# Editing a nanobody against dynein axonemal light chain 4

The site on pig dynein axonemal light chain 4 posed a problem of mixed chemistry. Its aromatic and aliphatic side chains lay among charged ones, many of them on helices. Burying nonpolar surface generally favors binding, whereas stripping water from a charge is costly unless a suitable partner takes the water's place.

Target sequence: MGETEGKKDEADYKRLQTFPLVRHSDMPEEMRVETMELCVTACEKFSNNNESAAKMIKETMDKKFGSSWHVVIGEGFGFEITHEVKNLLYLYFGGTLAVCVWKCS

Starting nanobody sequence: EVQLVESGGGLVQPGRSLTLSCAASGFTVRFYIMGWYRQAPGKQRELVAAINLGQTADADSVKGRFTISRDNAKNSIYLQMNSLRPEDTALYYCARFETEDAEVVRPYWGQGTQVTVSS

All structures and binding effects described here were predicted by computation, not measured in a laboratory. Each candidate was made from the best design so far, called the baseline, and compared with it. Residues are numbered sequentially along each chain, not by an antibody scheme.

## L53K+V104Y

Computed binding for L53K+V104Y was far weaker than for the starting design, which remained the baseline. In CDR2, Leu53 had rested against the target's Pro20, Met36 and Glu37, while Val104 in CDR3 had met its Tyr13, Leu16 and Leu21.

The candidate could not be placed reliably on the target, so its contacts were unknown. A charge at the largely nonpolar first site or a bulky ring at the second could have been responsible.

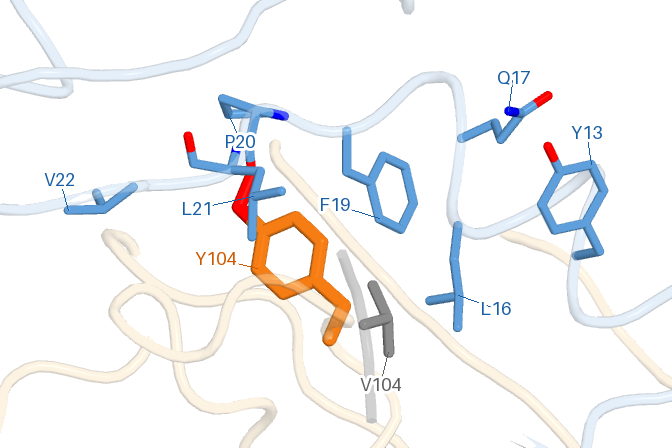
V104Y near target Tyr13, Leu16 and Leu21, with the old side chain gray, the new one orange and target residues blue. Throughout, dashed lines are the polar contacts of just the one model drawn; the text follows the consensus of the predictions, so the two can differ.

## A50F+A102M

The predicted binding call for A50F+A102M was a loss, and the pair was dropped. In CDR2, Phe50 kept alanine's contact with target Phe19 and also reached Arg15 and Leu16. In CDR3, Met102 stayed against target Arg23 and Tyr92 and added Gln17, but lacked alanine's backbone hydrogen bond to target Val22.

Binder Arg30 also lost its salt bridge to target Glu37, and binder Ile33 left Phe19. The larger side chains may have shifted how the nanobody sat.

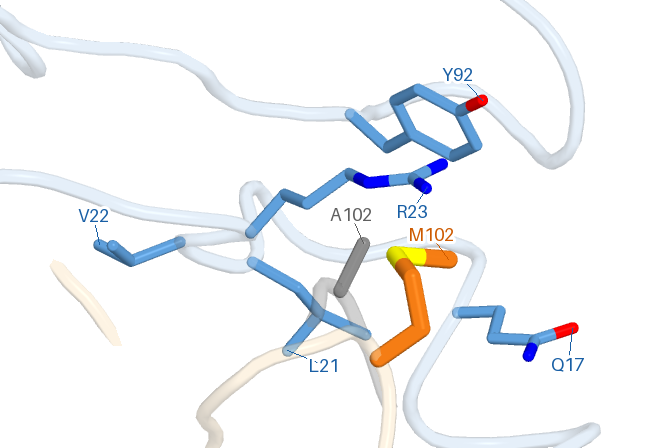
A102M beside target Gln17, Val22, Arg23 and Tyr92.

## R30I+R106Y

R30I+R106Y underperformed the baseline in the prediction and was discarded. Arg30 in CDR1 had lain against target Val33 and paired with Glu37, whereas isoleucine only grazed Val33. In CDR3, Arg106 had hardly reached target Tyr13, while tyrosine made contacts and hydrogen bonds with both Tyr13 and Asp9.

Those gains apparently did not offset the losses, which included a backbone hydrogen bond from framework Leu47 to target Asp12.

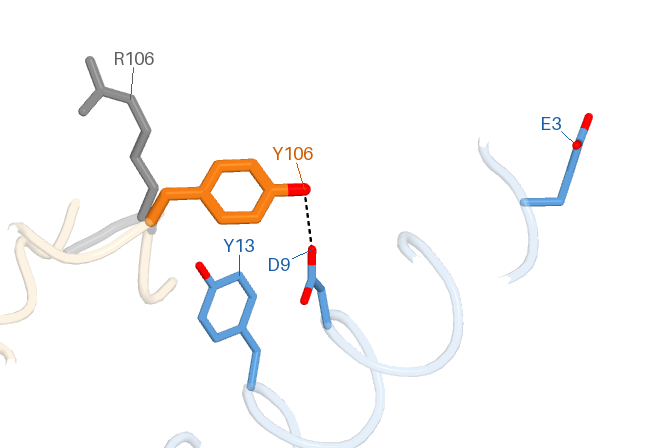
R106Y with target Glu3, Asp9 and Tyr13.

## F31Y

Per the model, binding moved upward after F31Y, and this candidate became the baseline. The CDR1 ring still lay against target Glu29, Glu30 and Val33, and it now formed a hydrogen bond to Glu30. Neighboring binder Arg30 gained a salt bridge to the same glutamate.

Tyrosine plausibly suited this acidic stretch of helix because it added a hydrogen-bond donor while preserving the ring's fit.

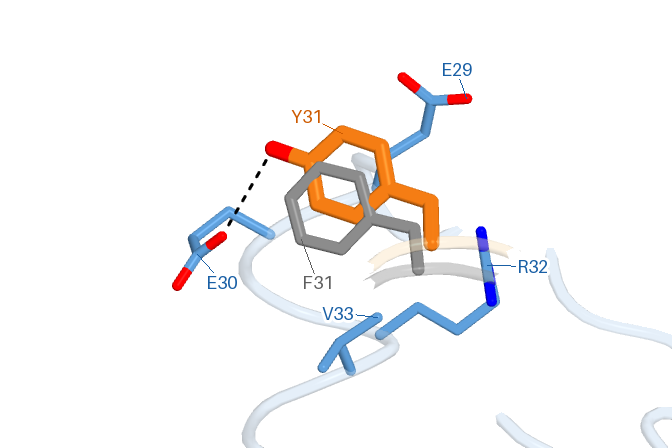
F31Y beside target Glu29, Glu30 and Val33.

## N52H+R106S

The modelled grip of the N52H+R106S candidate neither tightened nor loosened appreciably, so the baseline stood. In CDR2, histidine did what asparagine had done, touching target Phe19 and hydrogen bonding to the backbone of Pro20. Binder Ser106, like the arginine before it, only brushed target Tyr13.

Polar contacts elsewhere came and went, but neither edited position took on a new role.

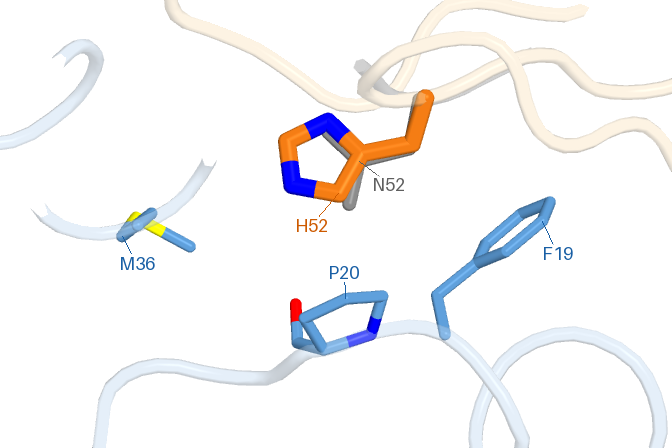
N52H with target Phe19, Pro20 and Met36.

## V105I

Computed binding for V105I was essentially unaltered, and the edit was not kept. Val105 in CDR3 had scarcely touched target Tyr13, and isoleucine found no stable partner. An extra carbon probably offered little where there was no surface to bury it against.

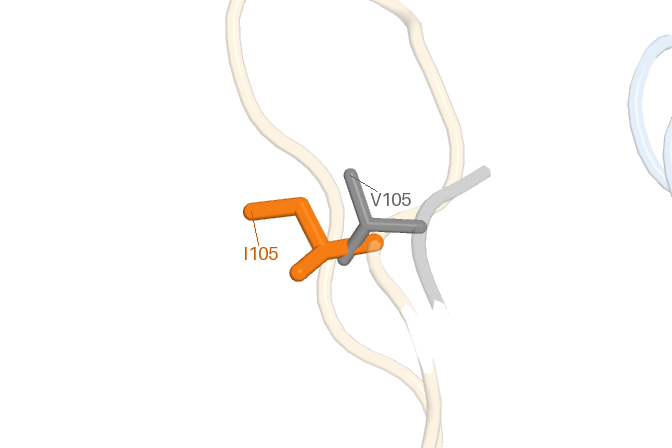
V105I, with no target residue close enough to be drawn.

## Q55L+A102G

For Q55L+A102G, the predicted call was no real change, and the baseline was retained. Leu55 in CDR2 touched target Phe19 and Pro20, as glutamine had. Binder Gly102 preserved the backbone hydrogen bond with target Val22 but gave up alanine's contacts with Leu21, Arg23 and Tyr92.

A level result from paired edits can mean that both are neutral or that one cancels the other, and this candidate could not distinguish the two.

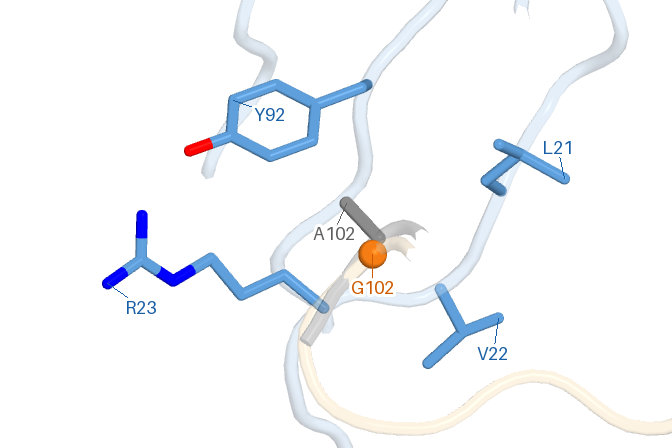
A102G beside target Leu21, Val22, Arg23 and Tyr92.

## N52Y+A57T

N52Y+A57T outperformed the baseline in predicted binding, and both CDR2 edits were carried forward. Tyr52 gave up asparagine's hydrogen bond to the backbone of target Pro20 and instead lay across Phe19, Pro20 and Met36. Binder Thr57 kept alanine's contact with target Phe19. Elsewhere, binder Asp101 gained a salt bridge to target Arg23.

Covering this nonpolar patch with a ring may have been worth more than the hydrogen bond, although the pair did not isolate either edit.

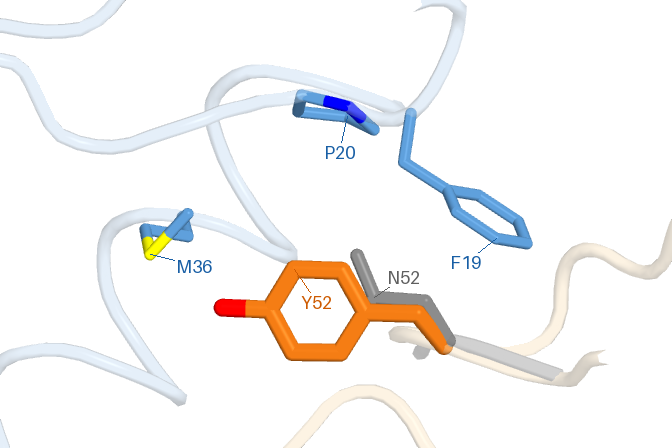
N52Y with target Phe19, Pro20 and Met36.

## Y31F+Y52L

After Y31F+Y52L, modelled binding moved downward, so both tyrosines stayed. Binder Phe31 still touched target Glu29, Glu30 and Val33 but had no hydroxyl to offer the acids. Binder Leu52 held on to target Phe19 and Pro20 but fell short of Met36.

Undoing an earlier gain and shrinking the cover over the nonpolar patch could each have contributed.

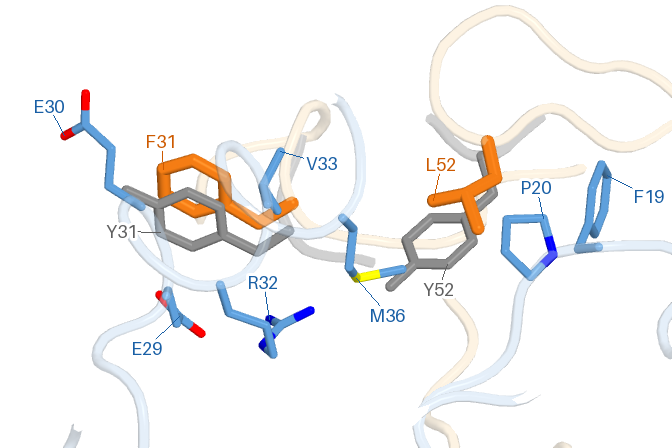
Y31F+Y52L with target Phe19, Pro20, Glu29, Glu30, Val33 and Met36.

## D101E

The D101E candidate was predicted to grip about as firmly as the baseline and was not adopted. Asp101 in CDR3 had formed a salt bridge with target Arg23, whereas the longer glutamate only skimmed Val22 and Arg23.

That bridge may have been worth little, as is common when water competes for both charges, or new contacts elsewhere may have compensated.

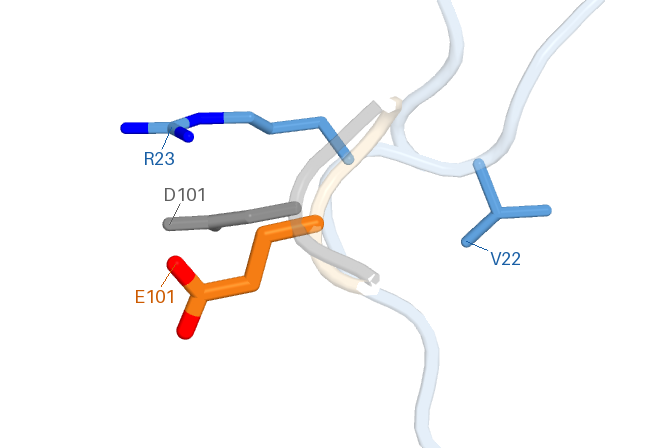
D101E near target Val22 and Arg23.

## I33M+Y52R

Weaker binding was computed for I33M+Y52R, and the pair was set aside. Met33 in CDR1 added target Leu16 to isoleucine's contact with Phe19. Binder Arg52 touched Phe19 and restored the hydrogen bond to the backbone of target Pro20, but lost tyrosine's close fit against Pro20 and Met36. Backbone hydrogen bonds from CDR3 to target Gln17 also disappeared.

Of the residues tried at binder position 52, only tyrosine reached Met36. This suggested that the contact mattered, though every change there came with another edit.

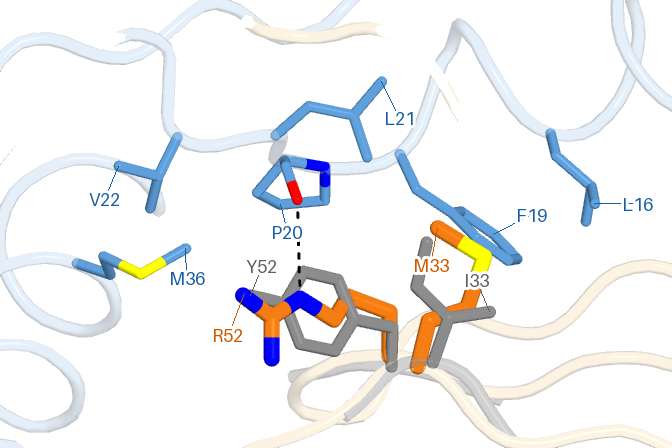
I33M+Y52R beside target Leu16, Phe19, Pro20 and Met36.

## G54R

The predicted binding call for G54R was a gain, and the edit joined the baseline. Gly54 in CDR2 had made no lasting contact. Arginine formed a salt bridge with target Glu37 and a hydrogen bond to Thr41, one helical turn away.

Its long, positively charged side chain probably helped by reaching these polar partners without sacrificing an existing contact.

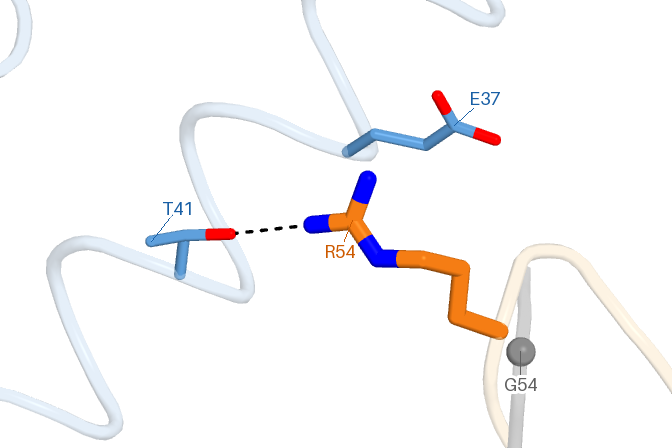
G54R with target Glu37 and Thr41.

## Q55L+T99V

Q55L+T99V outperformed the baseline in the computation and replaced it. Binder Gln55 had by now touched only target Phe19, whereas leucine also reached Pro20 and Val40. In CDR3, Val99 settled against target Leu21, which threonine had only grazed. Binder Arg30 lost its bridge to target Glu37, and CDR3 lost backbone hydrogen bonds to target Gln17.

Both edits put nonpolar side chains against nonpolar surface, a likely source of the gain. Q55L had earlier given a level result with a different partner edit and baseline, so neither edit could be credited alone.

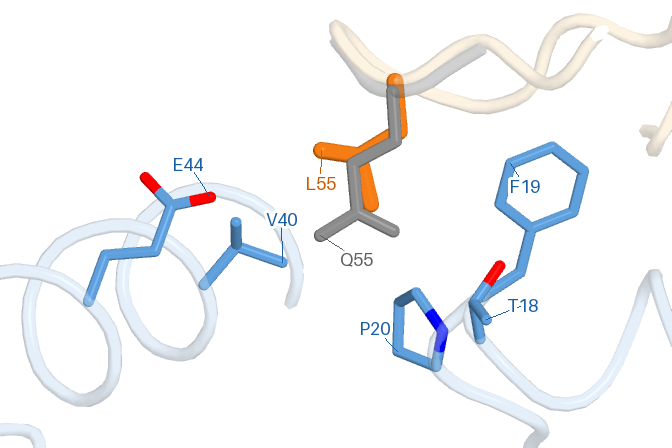
Q55L beside target Phe19, Pro20 and Val40.

## T57L

Per the model, T57L moved binding neither clearly up nor down, and threonine was retained. Leucine kept the contact with target Phe19 and added Leu16. However, binder Leu47 lost its hold on target Arg15, and binder Phe97 left target Tyr13. The gains and losses may simply have balanced.

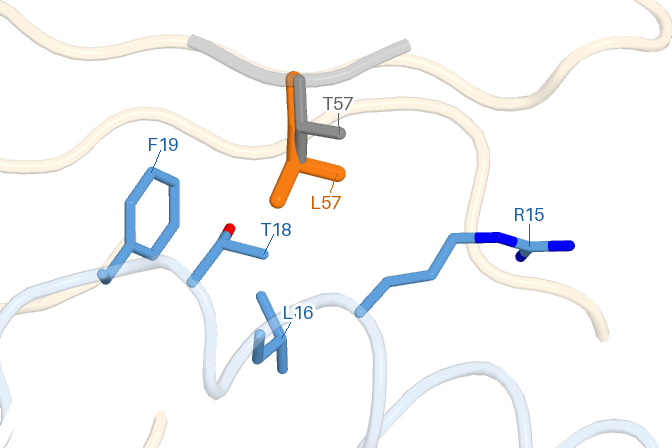
T57L near target Arg15, Leu16 and Phe19.

## F31Y+N52Y+G54R+Q55L+A57T+T99V

The best design overall carried these edits and was predicted to bind far better than the starting nanobody, with a confidently modelled interface.

Final sequence: EVQLVESGGGLVQPGRSLTLSCAASGFTVRYYIMGWYRQAPGKQRELVAAIYLRLTTDADSVKGRFTISRDNAKNSIYLQMNSLRPEDTALYYCARFEVEDAEVVRPYWGQGTQVTVSS

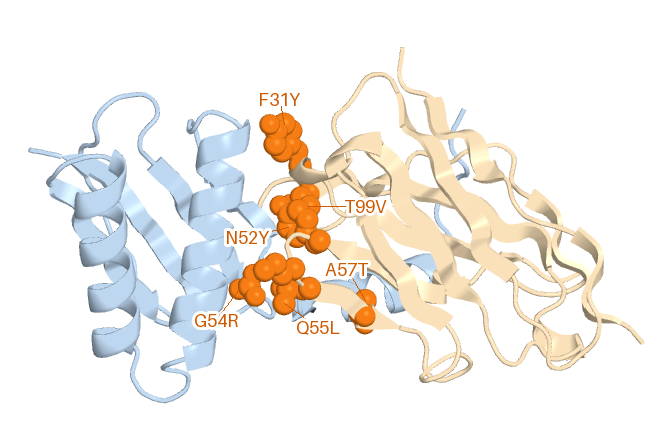
The whole final complex, with the target pale blue, the binder pale orange and side chains that differ from the start as orange spheres.

## What this target wants from a binder

The predictions favored broad nonpolar cover of the target's Phe19, Pro20, Met36 and Val40. The binder supplied it with an aromatic ring at position 52 and leucines at 53 and 55, supported by Ile33, Ala50 and Thr57. Its hydrophobic Phe97, Val99 and Val104 covered the target's Tyr13, Leu16 and Leu21, while a small residue at binder position 102 preserved backbone pairing with target Val22.

Around that core, the predictions favored donors and positive charges facing the acidic helix: binder Arg30 and Tyr31 at target Glu30, and binder Arg54 at target Glu37 and Thr41. The framework also took part, with Arg45 and Glu46 pairing with target Glu3 and Lys8, and Leu47 lying along target Asp12, Arg15 and Leu16.

The changes to avoid, all inferred from paired edits, were lysine at binder position 53 with tyrosine at 104, added bulk at 50 and 102, loss of Arg30, and leucine or arginine in place of Tyr52. Conservative swaps at 101 and 105 brought no predicted benefit.